The surface that this binder covers is made of one face of a helix, several neighboring strands and a few loops, with hydrophobic, polar and charged side chains lying close together. It belongs to a putative beta-lactamase-inhibitor-like, PepSY-like domain-containing protein from Cytophagales, and the sequence used here may be just one domain of that protein.

Target sequence: MKRQLFTSLVGMLTLATVSFAQTGSVPAAAKSTFAKLYPSATGPKWDGEDGGYEASFKDKGKTMSLLFDAKGQLKETETDIAVLELPAAVRDYVAKQMPGKKIKEAAIIVDAAGVKKYEAEVGGKDLMFSVDGKLIK

The binder is a nanobody (VHH) of 116 residues, whose three variable loops are called CDR1, CDR2 and CDR3.

Starting sequence: QLQLVESGGGLVQAGGSMRLSCAASGTISNYAMGWHRQAPGKQRELVAKILAVVTDYDDSVKGRFTISRDNTKNTVYLQMNSLKVEDTAVYYCAALDLSNPDKEYWGQGTQVTVSS

The two are predicted to dock like this:
Amino acid sequence: MKRQLFTSLVGMLTLATVSFAQTGSVPAAAKSTFAKLYPSATGPKWDGEDGGYEASFKDKGKTMSLLFDAKGQLKETETDIAVLELPAAVRDYVAKQMPGKKIKEAAIIVDAAGVKKYEAEVGGKDLMFSVDGKLIK
Amino acid sequence: QLQLVESGGGLVQAGGSMRLSCAASGTISNYAMGWHRQAPGKQRELVAKILAVVTDYDDSVKGRFTISRDNTKNTVYLQMNSLKVEDTAVYYCAALDLSNPDKEYWGQGTQVTVSS
């Protein structure tokens, strides 16, 4: 799953400069933490996003990403999962609320506090769900 | 400085179970925690790690070992089931500060010996 950069029309000067600055300066602390957590992962791809810096990589055949804040602190871990590994409540929500659309990709997301969420890509959009299948956004 | 003290090691028959504990001297909620092991004449290898609730295991222990953490007790556990002679090693608890990766802490280790 690919995260898309958000662009906002609020103040052309500020949003353009923030986006480029985040892309051009991955914190050393983020790189060091990644290397210690996943020492066998090769060549992670780093992307700037609204809210931090994301390292995308594969570990033991699974696609994963780590989201770090501007200080290099780990905020989220995302791991791709099979669609059938989504909670039944999530799959039921999509079947009922978006008939004729299929879930193309799925992931589990865990934040720094340990809170789990599920992501499902449906109709070109990434939908977020709580563990009990409630849509978050 | 965070101090880590392992306990629960010892002698166990093959096929048996054992639970290791790692008591930390302070709050561990902001740390990635892990268990490593080193058999005689071999390099230290990662056995299991836990980031908040996300866990990873070495393939040789998957399905037999379970890592868990209790942040209210500042303690990390390794439940080891279906033990094999090749699991014989010194087991070390490790902590990585997720806010400051230069700060990595290790316990002194606890011996696990699996007899046939």

Residues are numbered sequentially along each chain, not by an antibody scheme. Every structure and every verdict on binding here is a prediction from modeling, not a measurement. Each variant is built on the current lead, meaning the best design so far. At first that is the starting design, which cannot be placed on the target with any confidence.

Benchmarked against the current lead, the K49W/P101M variant ranks lower for predicted binding. It trades a positive charge in CDR2 for a bulky aromatic ring, and a rigid proline in CDR3 for a flexible methionine. Neither design has a trustworthy placement, so no contacts explain the drop, and neither edit can be blamed alone. Both are set aside.

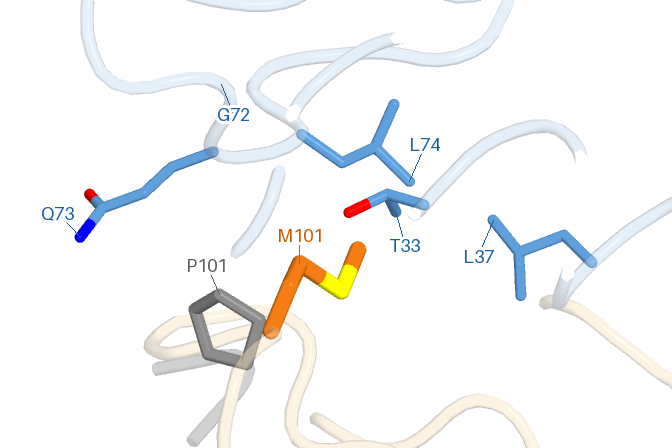
P101M is shown near target Thr33, Leu37 and Leu74 with the old binder laid onto the new pose, the old side chain in gray, the new one in orange and target residues in blue. Dashes in these pictures mark polar contacts in a single prediction; the text follows the consensus of the predictions, so the two can differ.

As long as P101L is included, the binder is expected to underperform the current lead. Proline restricts the backbone, so a leucine might loosen CDR3 even as it adds hydrophobic surface. That is only an inference from chemistry, since the binding mode is uncertain before and after.

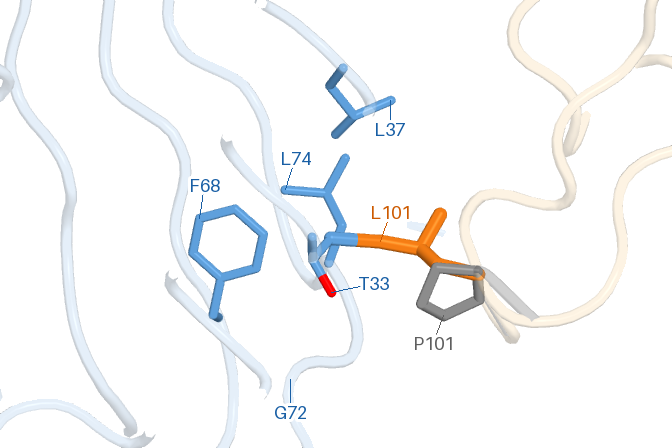
P101L is shown near target Thr33, Leu37, Phe68 and Leu74, with the old binder laid onto the new pose.

Following P101Q, predicted binding to the target is reduced. Glutamine puts a polar amide at the same CDR3 position, again with no reliable contacts to read. Hydrophobic and polar replacements both lose ground, which suggests that the shape or stiffness of proline is what counts. The binder keeps Pro101.

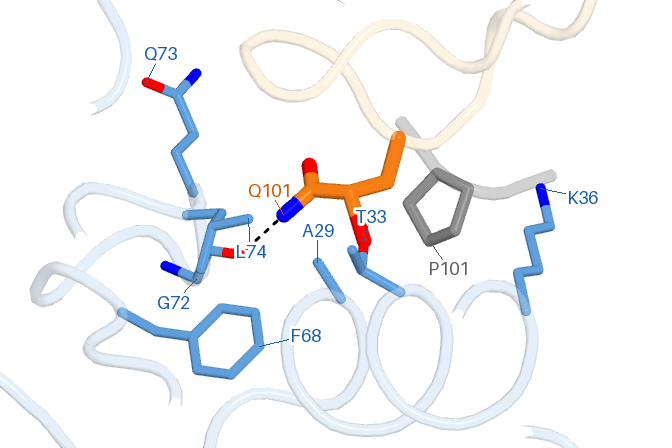
P101Q is shown with target residues including Ala29, Thr33, Lys36 and Leu74.

The L96Q variant's predicted affinity probably sinks below that of the current lead. This edit turns a hydrophobic CDR3 side chain into a polar one of similar size. Burying an amide is costly unless it finds hydrogen-bond partners, but the complex is too poorly defined to tell whether that happens here.

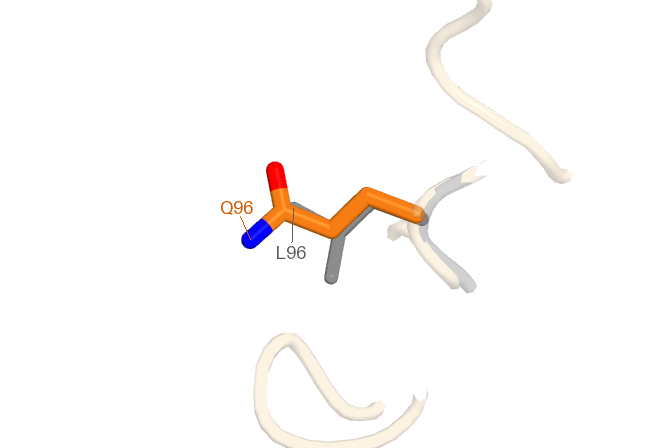
L96Q is shown with the old binder laid onto the new pose and no target residue near enough to draw.

Set against the current lead, the E104I variant ranks lower for predicted binding. CDR3 gives up a negative charge and receives a branched hydrocarbon. An acidic residue could be useful against a surface bearing several lysines, although neither model is firm enough to identify a partner. The binder's Glu104 stays.

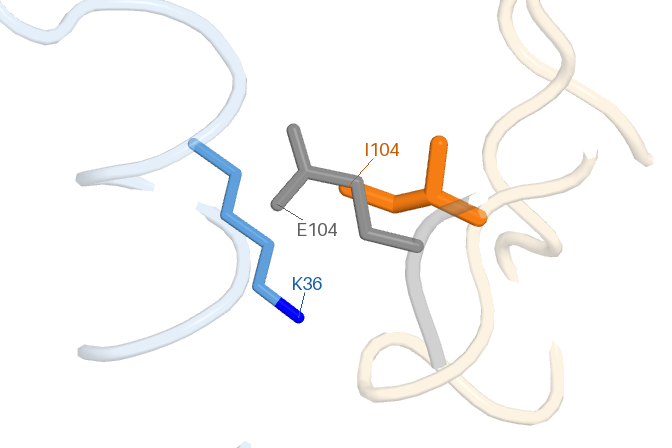
E104I is shown with target Lys36.

With L96W included, the binder is expected to fall short of the current lead. Tryptophan keeps this CDR3 position hydrophobic but is much larger and flatter than leucine. The placement remains unresolved, so contacts offer no explanation. Taken with the glutamine result, this hints that the position prefers a nonpolar side chain of moderate size.

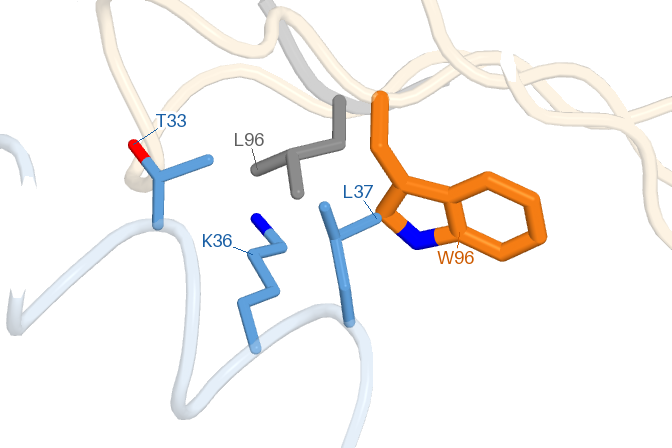
L96W is shown with target Thr33, Lys36 and Leu37.

Following V53N/L98Y, modeled binding is weaker than for the current lead. Two aliphatic residues acquire polar groups, an amide in CDR2 and a phenol in CDR3. There is still no dependable picture of the interface, and the effects of the two edits cannot be separated. The starting design remains the current lead.

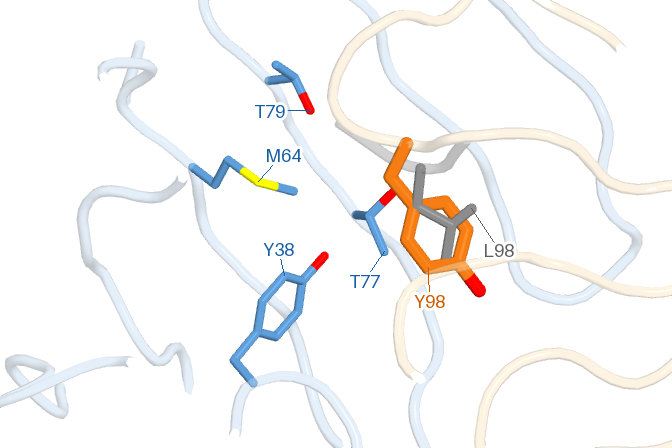
L98Y is shown near target Tyr38, Met64, Thr77 and Thr79, with the old binder laid onto the new pose.

The V54T variant's predicted affinity rises far above that of the current lead. The binder now settles into a well-defined position, with its CDR2 residue Thr54 resting against Thr77 on a target strand. Threonine has nearly the shape of valine, with a hydroxyl in place of one methyl group. It plausibly suits a polar neighbor better while filling the same space, though this contact hardly accounts for so large a gain. V54T is carried forward.

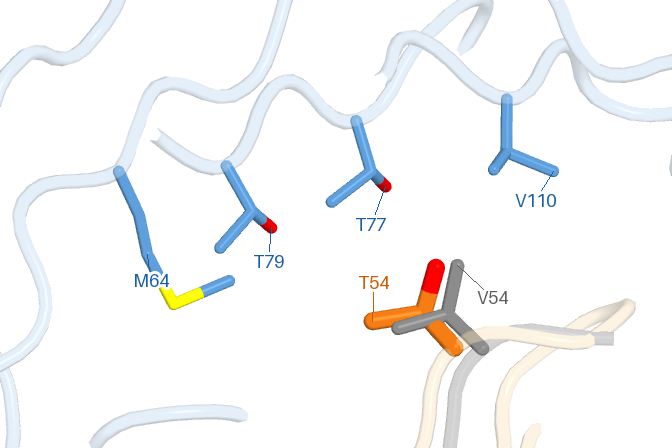
V54T is shown with target Met64, Thr77, Thr79 and Val110.

Compared with the current lead, the T55D variant ranks far lower for predicted binding. In CDR2, Thr55 only grazes target Lys62, and with aspartate there the binder no longer has a reliable placement. An acid near a lysine might look like a ready-made salt bridge, but proximity does not guarantee one. The faint original contact does not explain the loss, so perhaps threonine supports the local backbone shape. Thr55 is retained.

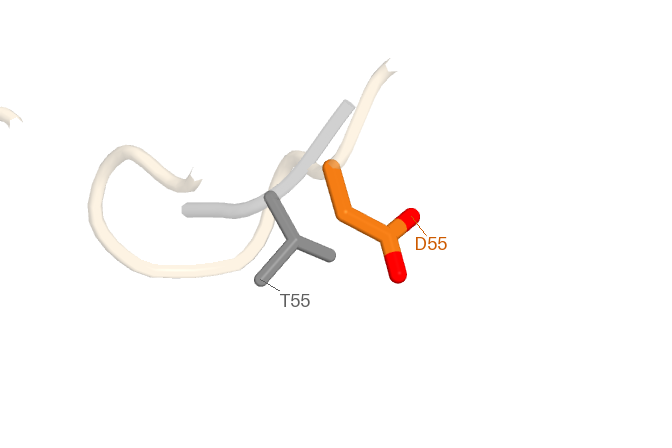
T55D is shown with no target residue close enough to be drawn.

As long as A52R is included, the binder is predicted to outbind the current lead. The small alanine in CDR2 merely brushes the target stretch from Asp111 to Gly114. Arginine lies against target Ala112 and Gly114 and hydrogen-bonds to the backbone of Leu74 and Ala112. Its length seems to let it bridge two segments of the target, and because it can donate hydrogen bonds to backbone carbonyls, it needs no acidic partner.

Elsewhere, binder Leu51 gains contact with target Leu74 and binder Glu104 forms a salt bridge with target Lys36, while the bridge from binder Asp56 to target Lys62 is lost. A52R joins V54T in the current lead.

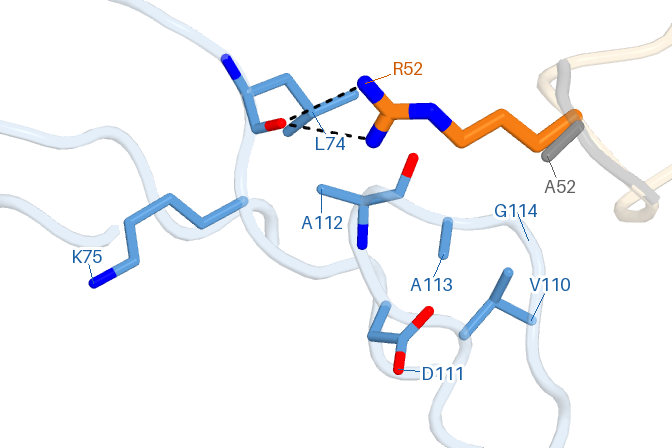
A52R is shown with target Leu74, Lys75 and the stretch from Val110 to Gly114.

Following L98Y, predicted binding is essentially unaltered. In CDR3, Leu98 makes only glancing contact with the target's helix and its Gly72 to Leu74 loop. Tyrosine sits against target Leu74 and forms a main-chain hydrogen bond with it, a bond that does not require the ring.

Other contacts shift too. Binder Asp56 meets target Tyr38 and regains its salt bridge with Lys62, binder Pro101 exchanges target Thr33 for Lys36, and binder Leu51 loses target Leu74. The gains and losses appear to cancel, and the edit is not kept.

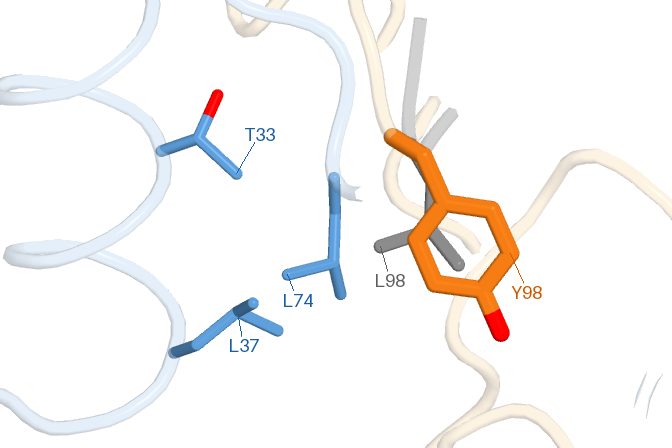
L98Y is shown with target Thr33, Leu37 and Leu74.

The N30S/R52A variant's computed affinity sinks far below that of the current lead. Position 30 in CDR1 has no consistent contact with the target as either asparagine or serine. At position 52, alanine gives up the hydrogen bonds to the backbone of target Leu74 and Ala112, and binder Leu51 again parts from Leu74. Losing arginine is the likelier cause, given its earlier benefit as a single edit, but a contribution from N30S cannot be excluded.

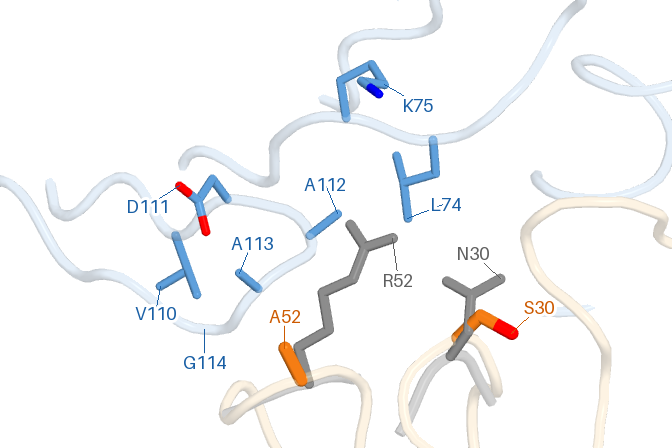
R52A and N30S are shown with target Leu74, Lys75 and Val110 through Gly114.

Benchmarked against the current lead, the L51D variant ranks far lower for predicted binding. Leu51 in CDR2 nestles against target Leu37 and Leu74, whereas the aspartate variant cannot be positioned with confidence. The likely reason is that a carboxylate between two leucines must shed its water with no charged or polar partner to compensate. The current lead is unchanged.

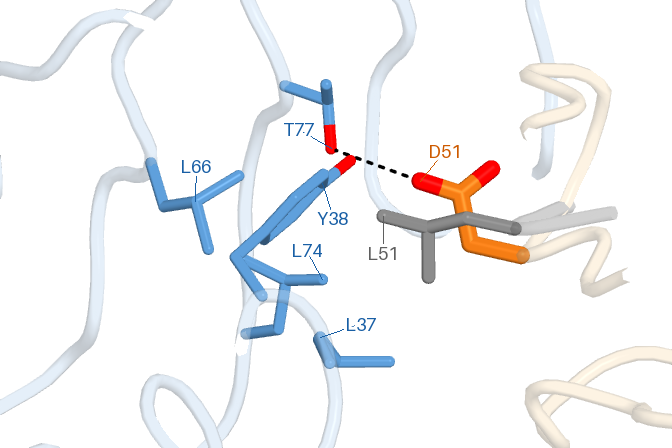
L51D is shown with target Leu37, Tyr38, Leu66, Leu74 and Thr77.

With R52A/S99R included, the binder is expected to underperform the current lead by a wide margin. Position 99 in CDR3 leans on target Gln73 as either serine or arginine. Ala52 again lacks the hydrogen bonds to the target backbone, binder Leu51 loses target Leu74, and binder Pro101 loses target Ser32. The effect of S99R alone is unknown, but an arginine there evidently does not make up for the one removed, even though the net charge is the same.

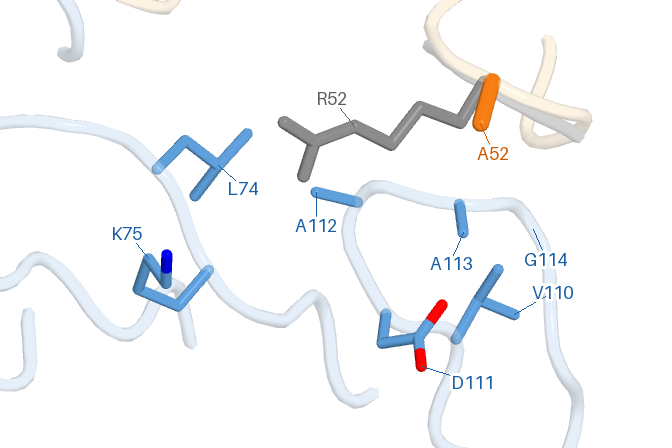
R52A is shown with target Leu74, Lys75 and the segment from Val110 to Gly114.

Following L51I/V53I, predicted binding to the target is enhanced. Both CDR2 edits preserve hydrophobic character. Ile51 keeps the contact with target Leu37 and touches Tyr38 in place of Leu74. Ile53, one carbon larger than valine, keeps target Val110 and also reaches Lys116, whose side chain has a long nonpolar stem. A closer fit is a reasonable explanation, although the credit belongs to the pair, since neither edit is tested alone. Both enter the current lead.

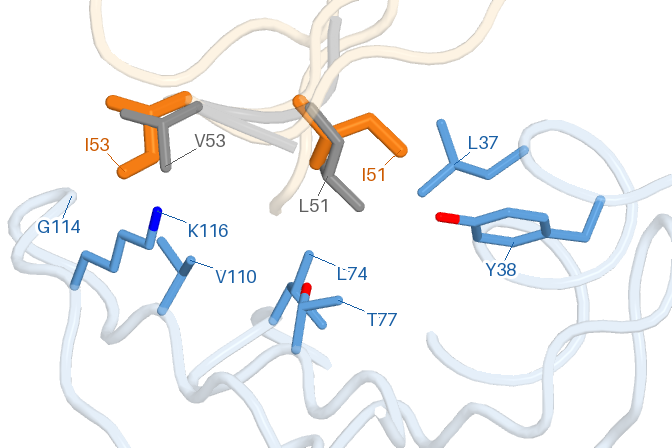
L51I and V53I are shown with target residues including Leu37, Tyr38, Leu74, Val110 and Lys116.

The R52W variant's predicted affinity probably stays level with that of the current lead. Tryptophan forfeits arginine's hydrogen bonds but spreads across target Leu74 to Thr77 and Val110 to Ala112. Binder Thr54 gains a hydrogen bond to target Thr77, while target Lys60 loses both its salt bridge with binder Asp56 and its hydrogen bond to the backbone of binder Tyr57. Broad packing can apparently stand in for polar bonds here, suggesting that position 52 needs reach more than charge. Arg52 is kept.

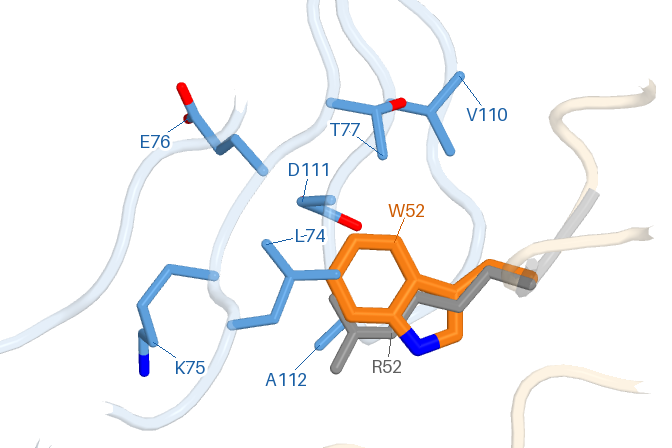
R52W is shown with target Leu74 through Thr77 and Val110 through Ala112.

The best design overall is L51I/A52R/V53I/V54T, with all of its edits in CDR2. It ranks far above the starting design for predicted binding, and its interface is modeled with confidence.

Final sequence: QLQLVESGGGLVQAGGSMRLSCAASGTISNYAMGWHRQAPGKQRELVAKIIRITTDYDDSVKGRFTISRDNTKNTVYLQMNSLKVEDTAVYYCAALDLSNPDKEYWGQGTQVTVSS

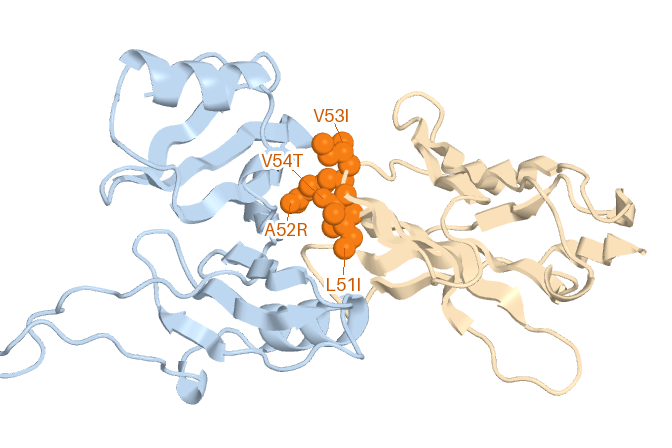
The whole final complex is shown with the target in pale blue, the binder in pale orange and the side chains that differ from the start as orange spheres.

The predictions favor a binder whose CDR2 combines hydrophobic packing with well-placed polar groups. They favor aliphatic side chains at positions 51 and 53, with the isoleucine pair covering target Leu37, Tyr38, Val110 and Lys116. Position 52 does best with a large residue, either arginine bonding to the backbone of target Leu74 and Ala112 or tryptophan lying across the same region. Threonine is strongly preferred to valine at 54, although the final contacts do not show why. Around this core, binder Lys49 bonds to the backbone of target Leu37 and rests on Tyr38. Binder Asp56 and the backbone of Tyr57 hold target Lys60, despite the like charge of target Asp59 near Asp56.

In CDR3, the predictions support keeping the original residues. Leu96 meets target Lys36 and Leu37, Leu98 meets target Leu37 and Leu74 and pairs with the latter's backbone, and Ser99 touches target Gln73. Pro101 lies along the target helix at Ala29, Ser32 and Thr33, while its backbone and the charge of Glu104 both engage target Lys36. Tyrosine is tolerated at 98 but brings no gain. The predictions argue most strongly against aspartate at binder position 51 or 55, and they also disfavor alanine at 52, a polar or oversized residue at 96, replacing Pro101, and exchanging the acid at 104 for a hydrophobic side chain.